The target is a Bro-N domain-containing protein from Helicobacter: MQLQVFNHKDLGQVRVIGDNENPLFCLRDICEVLEIGNVSDVKNAINREFEGGVDLIYPIQDSLGRTQQATFITEPQLYFVLMRSDKPKAKPFRQWVVNEVLPSC

Its site is mostly helical, with a hydrophobic patch bordered by charged residues. The binder is a nanobody that starts as: QVQLVESGGGLVQAGGSLRLSCGASGTISDFLMIGWYRQASGKQRELVASILPFDRTHYADSVKGRFTISRDNAKNTVYLQMNSLKPEDTAVYYCKALEKRDGEFYSYWGQGTQVTVSS

Backbone model:
């Protein structure tokens, strides 16, 4: 799978792997857009709702070029996160993903 | 209080096809997500296919190209067309719906239907 990086001037960056039919989204990037500090709480919410949970870990690089493991989530899990969020950026982020990010995968 | 009822399971030879149906007491177009999970004996329940917002669909890697999820809003029914069945597809198949109502999430599960694929 090849990593793709999508940038939005107002929302920020989202890293995506996979393809249009089965995209995987970097959970940390989603939490950054939504200004959610506790990624573990989001993981727990996903695990309660989605049997089998959140299991996909891929290497990414930090700002110092060191490899770190990152959690990626599926499209159903992404919509669950965005729809449960009361953050103002949740709706424009979802629209950006559907209208621009997903068609470009 | 939504009820989901699965049907269409049974015994089929490898390479064969089955079509599962999930009838809903609620209006299926109002659900945030609706789809199918399966659980093989001794394994965790897994998401197989779902209908997502914006007419998007999702499939587990193990079923891509073989299974197709669809809906008929007039009949209030979601279907899973399963082609090129393998013994590994043997499981109880459950319909699940996720509803967001008044800021809260509600999950509804069907009772399940057995699919057995003979080698």
């Amino acid at each position: 799978m090849q990593l793709q990086v999508f940038n939005h001037k107002d929302l920020g960056q989202v890293r995506v792997i996979g393809d249009n039919e089965n995209p995987l989204f970097c959970l940390r990037d989603i939490c950054e857009v939504l200004e959610i500090g506790n990624v573990s709480d989001v993981k727990n919410a996903i695990n309660r709702e989605f049997e089998g949970g959140v299991d996909l870990i891929y290497p990414i690089q930090d700002s110092l070029g060191r490899t770190q493991q990152a959690t990626f989530i599926t499209e159903p899990q992404l919509y669950f996160v965005l729809m449960r969020s009361d953050k103002p950026k949740a709706k424009p982020f979802r629209q950006w993903v559907v209208n621009e990010v997903l068609p470009s995968c | 209080q939504v009820q989901l009822v699965e049907s269409g399971g049974g015994l089929v030879q490898a390479g064969g096809s089955l079509r599962l149906s999930c009838g809903a007491s609620g209006t299926i177009s109002d659900f945030l997500m609706i789809g199918w999970y399966r659980q093989a004996s001794g394994k965790q329940r897994e998401l197989v296919a779902s209908i997502l917002p914006f007419d998007r669909t999702h499939y587990a890697d193990s079923v891509k190209g073989r299974f197709t999820i669809s809906r008929d809003n007039a009949k209030n029914t979601v279907y899973l067309q399963m082609n090129s069945l393998k013994p590994e597809d043997t499981a109880v198949y459950y319909c699940k719906a996720l509803e967001k109502r008044d800021g809260e999430f509600y999950s509804y599960w069907g009772q399940g239907t057995q699919v057995t694929v003979s080698s």

All structures and outcomes here are computed predictions, not assay results. Numbering is sequential along each chain. Substituted residues are the nanobody's, and their contact partners are the target's. Each variant is built on and compared with the baseline, the best design so far.

The first variant changes phenylalanine 54 to tyrosine and histidine 58 to methionine in CDR2. Phe54 rests on Arg94 and Val98, His58 on Thr74 and Pro76. The pair seems to help predicted binding and is kept. Met58 retains the histidine's contacts, while Tyr54 adds Tyr79 and a hydrogen bond to Arg94, plausibly contributing to the gain.

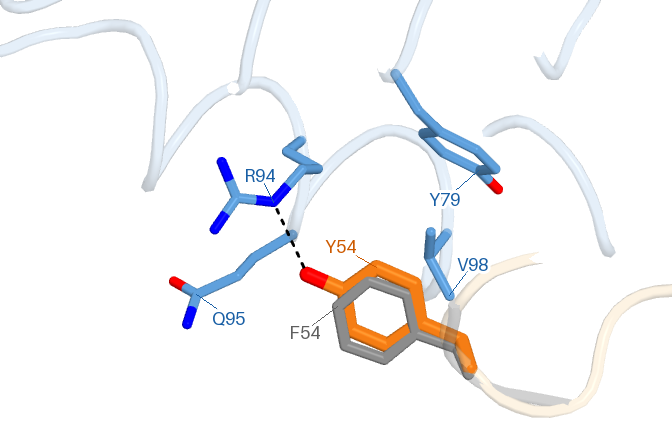
Phenylalanine 54 to tyrosine near Tyr79, Arg94 and Val98, with the old side chain gray, the new orange and target residues blue. Throughout, dashed lines are the polar contacts of just the one model drawn; only those that persist from model to model count as bonds in the text.

Next come threonine 57 to lysine and methionine 58 to tyrosine. Thr57 grazes Glu21, and Met58 covers Thr74 and Pro76. Modelled binding roughly matches the baseline, which stays. Lys57 finds no lasting partner and Tyr58 covers the same pair, suggesting position 58 accepts different bulky residues.

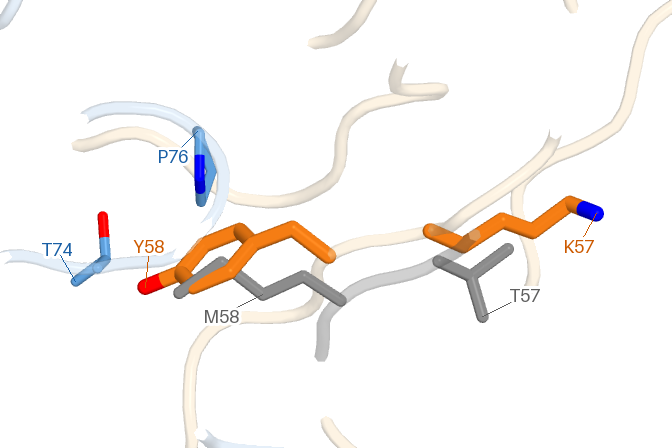
Methionine 58 to tyrosine and threonine 57 to lysine, with target Thr74 and Pro76.

Now take leucine 32 to phenylalanine in CDR1 with arginine 56 to serine in CDR2. Leu32 touches Tyr79, Phe80 and Met83. Arg56 hydrogen-bonds to Asn20, salt-bridges Glu75 and leans on Leu102. The predicted grip is far weaker, with no reliable pose. Serine's inability to span arginine's network is a likely factor.

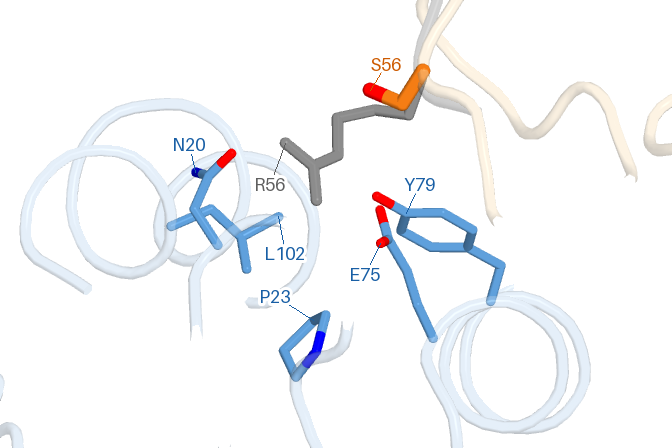
Arginine 56 to serine, overlaid on the baseline pose near target Asn20, Glu75 and Leu102.

Another variant pairs leucine 32 to phenylalanine with lysine 96 to asparagine in CDR3, where Lys96 hydrogen-bonds to the Glu49 backbone. Affinity is expected to fall sharply. Phe32 keeps the leucine's contacts, but Asn96 and the binder's Ser107 both let go of Glu49, so asparagine may be too short.

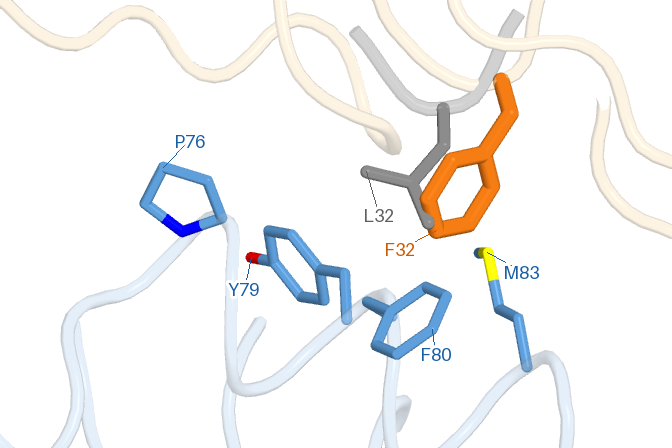
Leucine 32 to phenylalanine beside target Tyr79, Phe80 and Met83.

Consider methionine 33 to isoleucine, methionine 58 to tyrosine and phenylalanine 105 to isoleucine, one per CDR. Met33 touches Phe50; Met58 touches Thr74 and Pro76; Phe105 touches Phe80, Met83 and Arg84. Computed binding beats the baseline, and all three carry forward. Ile33 skims Pro76, Tyr79 and Phe80, Tyr58 keeps both partners, and Ile105 gives up Phe80. The binder's framework Leu47 now meets Phe50 and Pro76, so the whole face may seat better.

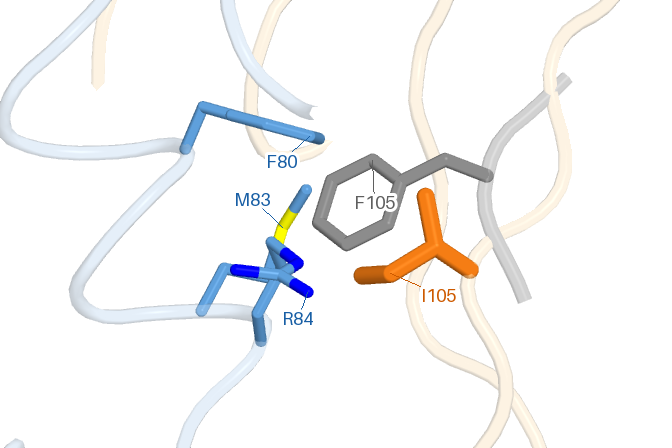
Phenylalanine 105 to isoleucine beside target Phe80, Met83 and Arg84.

Lysine 100 to tyrosine and serine 107 to aspartate alter CDR3 residues that hydrogen-bond to the Met83 backbone and Glu49, respectively. Carrying both, the binder is predicted to attach much less firmly. Tyr100 only brushes Met83, and Asp107 sits near Glu49, probably trading a hydrogen bond for charge repulsion.

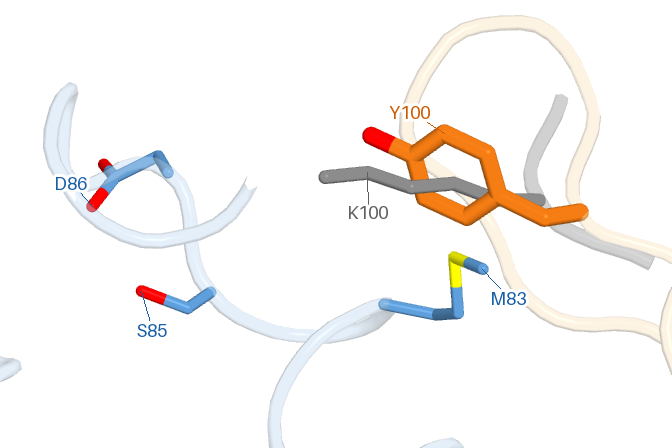
Lysine 100 to tyrosine near target Met83, Ser85 and Asp86.

The next combination is leucine 52 to serine, tyrosine 58 to leucine and isoleucine 105 to leucine. Leu52 in CDR2 lies against Glu75, Pro76 and Tyr79, Tyr58 against Thr74 and Pro76, and Ile105 against Met83 and Arg84. This seems to hurt predicted binding badly, and no trustworthy pose emerges. Losing Leu52's hydrophobic bulk is one possible cause.

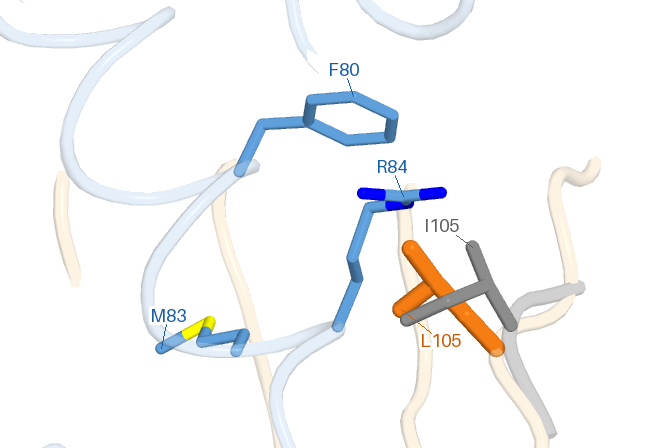
Isoleucine 105 to leucine with target Phe80, Met83 and Arg84.

Isoleucine 105 to leucine also appears with proline 53 to valine, whose proline rests on Tyr79. This variant underperforms the baseline in modelled binding. Val53 keeps Tyr79 and Leu105 adds Phe80, while the binder's Leu98 loses Glu49. These contacts don't clearly explain the drop, though proline's rigidity may help shape CDR2.

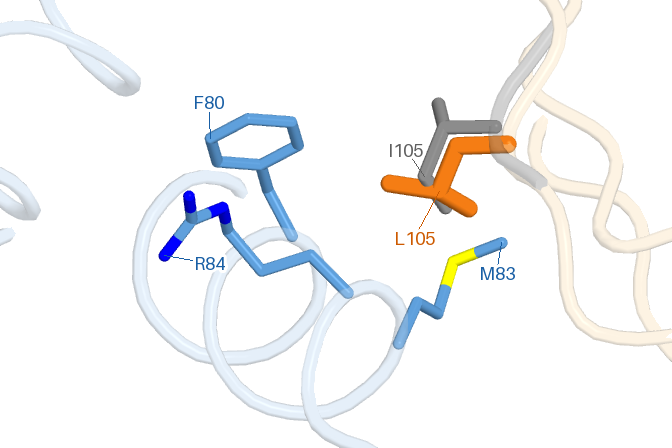
Isoleucine 105 to leucine against target Phe80, Met83 and Arg84.

Now try tyrosine 54 to lysine, leucine 98 to phenylalanine and lysine 100 to arginine. Tyr54 engages Arg94, Gln95 and Val98, Leu98 touches Glu49, and Lys100 bonds to the Met83 backbone. The computed grip is far looser. Phe98 adds Phe80 and Met83, and Arg100 adds Ser85 and an Asp86 salt bridge. However, Lys54 leaves Arg94 and Gln95 for Asn99, and the binder's Arg56 loses a bond to Asn20. Those CDR2 losses may outweigh the gains.

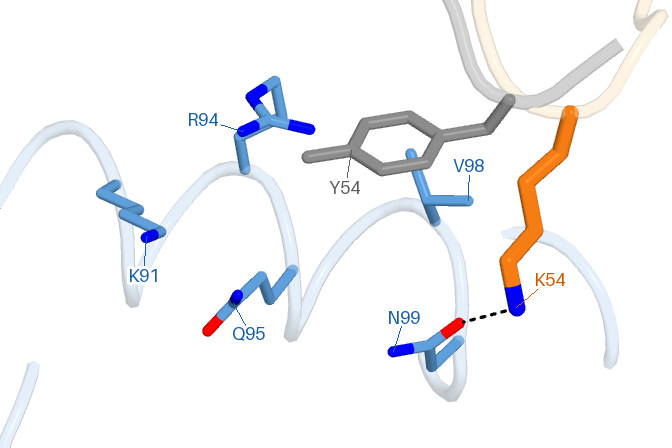
Tyrosine 54 to lysine near target Arg94, Val98 and Asn99.

Leucine 52 to lysine and proline 53 to valine change neighbors that both contact Tyr79. Predicted affinity falls steeply, leaving no dependable pose. Burying a charge against Pro76 and Tyr79 is probably costly, even with Glu75 nearby.

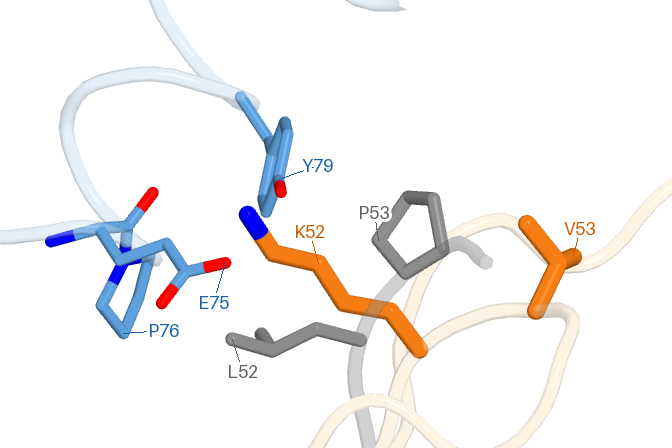
Leucine 52 to lysine and proline 53 to valine, overlaid on the baseline pose by target Glu75, Pro76 and Tyr79.

Leucine 52 to glutamate with serine 107 to aspartate replaces residues whose partners include Glu75 and Glu49, respectively. Modelled binding falls far below the baseline, and the pose is uncertain. Each new carboxylate would face a target carboxylate, so repulsion is plausible.

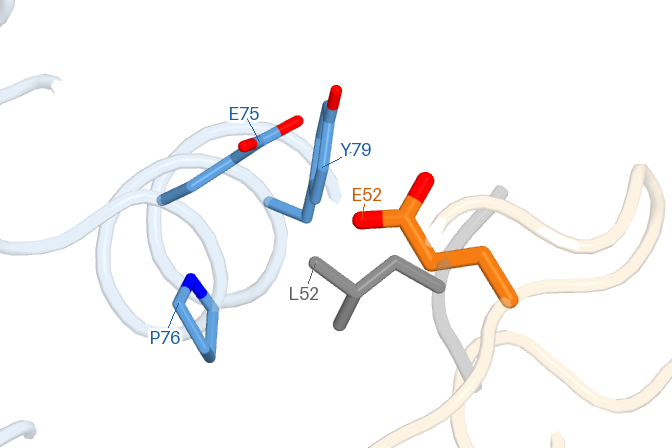
Leucine 52 to glutamate, overlaid on the baseline pose by target Glu75, Pro76 and Tyr79.

Isoleucine 33 to methionine comes with arginine 56 to serine. Ile33 skims the hydrophobic patch, while Arg56 holds Asn20, Glu75 and Leu102. The binder is expected to attach far less firmly and cannot be placed reliably. Both Ser56 variants behave this way, which implicates the lost arginine without isolating it.

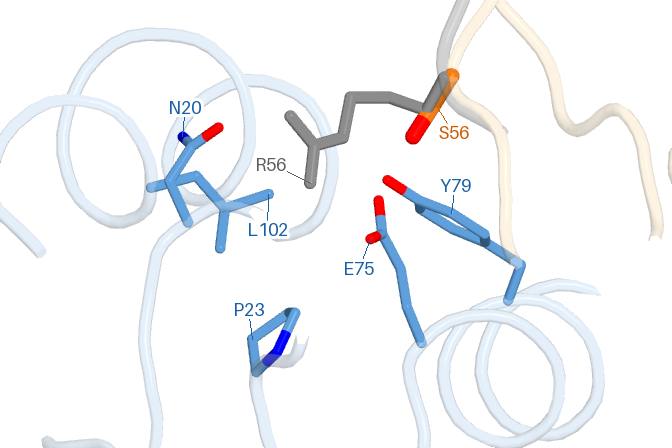
Arginine 56 to serine, superimposed on the baseline pose near target Asn20, Glu75 and Leu102.

Tyrosine 54 to valine and lysine 100 to arginine revisit the residues bonded to Arg94 and the Met83 backbone. They seem to hurt predicted binding. Arg100 again reaches Ser85 and Asp86, but Val54 keeps only Val98, and the binder's Tyr58 loses Thr74. Position 54 appears to want a ring against Arg94.

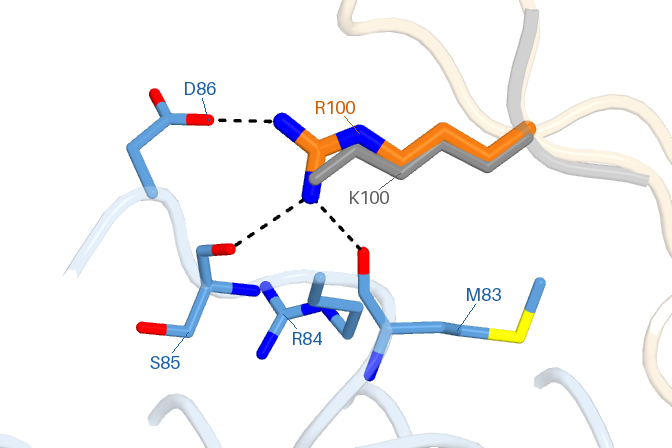
Lysine 100 to arginine near target Met83, Ser85 and Asp86.

Next are leucine 32 to phenylalanine, leucine 98 to glycine and serine 107 to alanine. Leu32 now touches Met83, and the other two contact Glu49. Computed binding trails the baseline. Phe32 keeps Met83, but Gly98 has no side chain to pack and Ala107 lacks the hydroxyl, probably loosening the hold on Glu49.

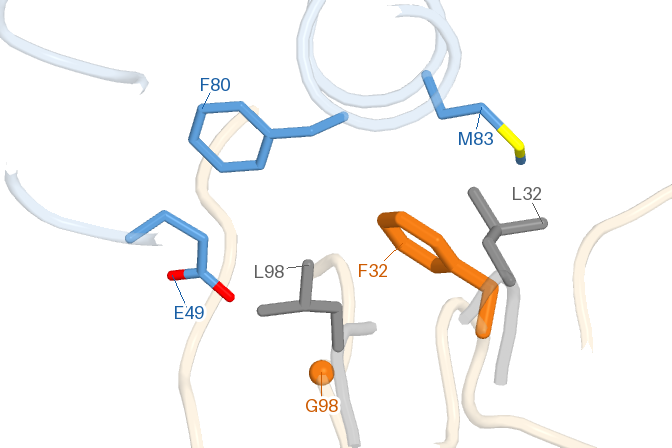
Leucine 32 to phenylalanine and leucine 98 to glycine, with target Glu49, Phe80 and Met83.

Leucine 32 to phenylalanine, beside Met83, is then paired with tyrosine 59 to glutamine, at a CDR2 position without a stable contact. The predicted grip is firmer, and both are kept. Phe32 only grazes Met83 and Gln59 only grazes Asn22, so their direct contacts don't explain the gain.

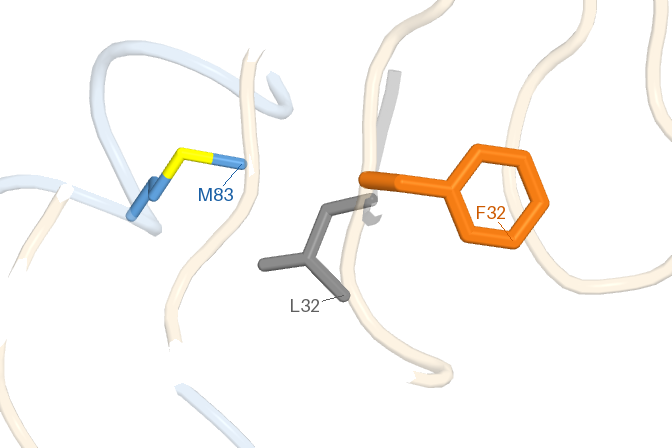
Leucine 32 to phenylalanine beside target Met83.

Take isoleucine 33 to valine, proline 53 to leucine and leucine 98 to arginine. In this baseline, Ile33 sits against Pro76, Tyr79, Phe80 and Met83, Pro53 against Tyr79, and Leu98 against Glu49, Phe80 and Met83. Expected affinity drops sharply. Leu53 adds Met83 and Arg98 salt-bridges Glu49, but Val33 and Arg98 leave Phe80 and Met83, and the binder's Arg45 loses its Glu51 salt bridge. Uncovering the patch likely costs more than the new contacts return.

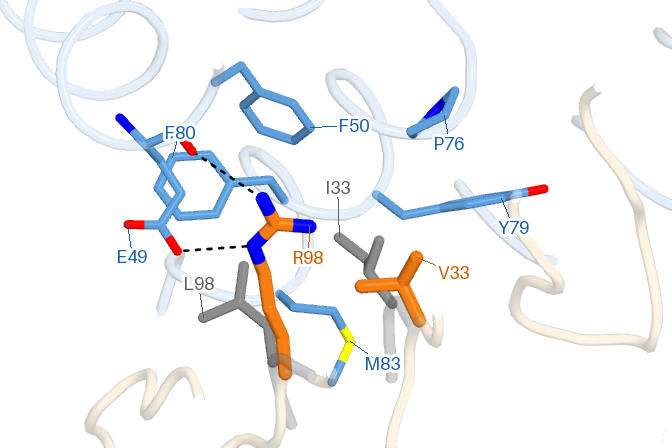
Leucine 98 to arginine and isoleucine 33 to valine near target Glu49, Tyr79, Phe80 and Met83.

Isoleucine 33 to leucine, serine 50 to glycine and glutamate 99 to serine change that same patch contact, plus residues that brush Pro76 and Met83, respectively. Modelled attachment is much weaker, with no credible pose. Altered side-chain shape or loop support could be responsible.

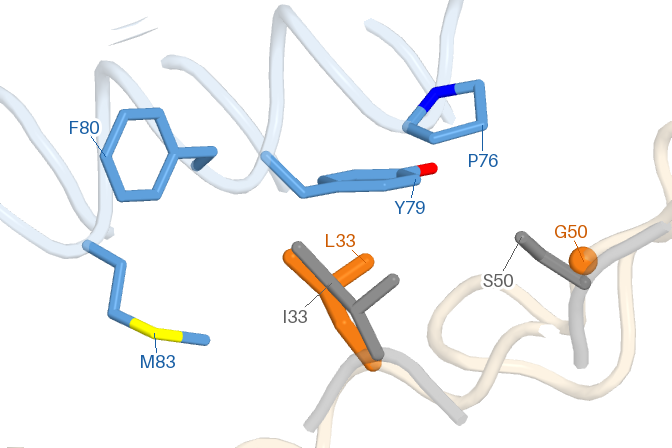
Isoleucine 33 to leucine and serine 50 to glycine, overlaid on the baseline pose by target Pro76, Tyr79, Phe80 and Met83.

The best design overall carries Phe32, Ile33, Tyr54, Tyr58, Gln59 and Ile105, and is predicted to bind far better than the start: QVQLVESGGGLVQAGGSLRLSCGASGTISDFFIIGWYRQASGKQRELVASILPYDRTYQADSVKGRFTISRDNAKNTVYLQMNSLKPEDTAVYYCKALEKRDGEIYSYWGQGTQVTVSS

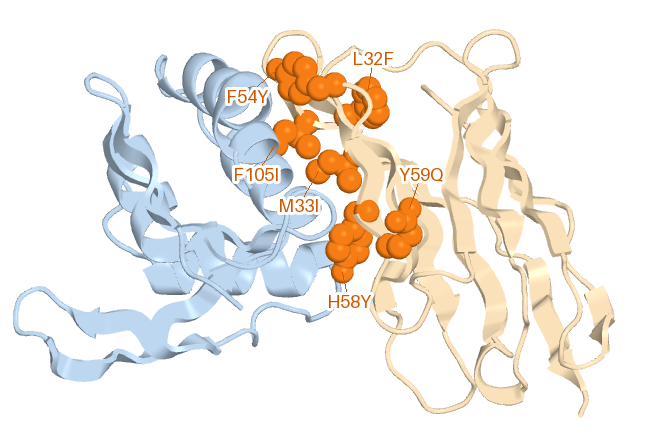
The final complex, with the target pale blue, the binder pale orange and substituted side chains as orange spheres.

The predictions favor hydrophobic cover over the target's Pro76, Tyr79, Phe80 and Met83, supplied here by the binder's Phe31, Ile33, Leu47, Leu52, Pro53, Tyr58, Leu98 and Ile105. Around that patch, they favor an aromatic at binder position 54 against target Arg94, and an arginine at 56 reaching Asn20 and Glu75. They also favor the binder's Lys96 and Ser107 holding target Glu49, with its Arg45 and Lys100 facing target Glu51 and Asp86.

They disfavor polar or charged residues at binder position 52, aspartate at 107, and shorter side chains at 56, 96 or 98. An added salt bridge does not appear to repay lost packing. Since every variant combines substitutions, treat each of these single-position preferences as an inference.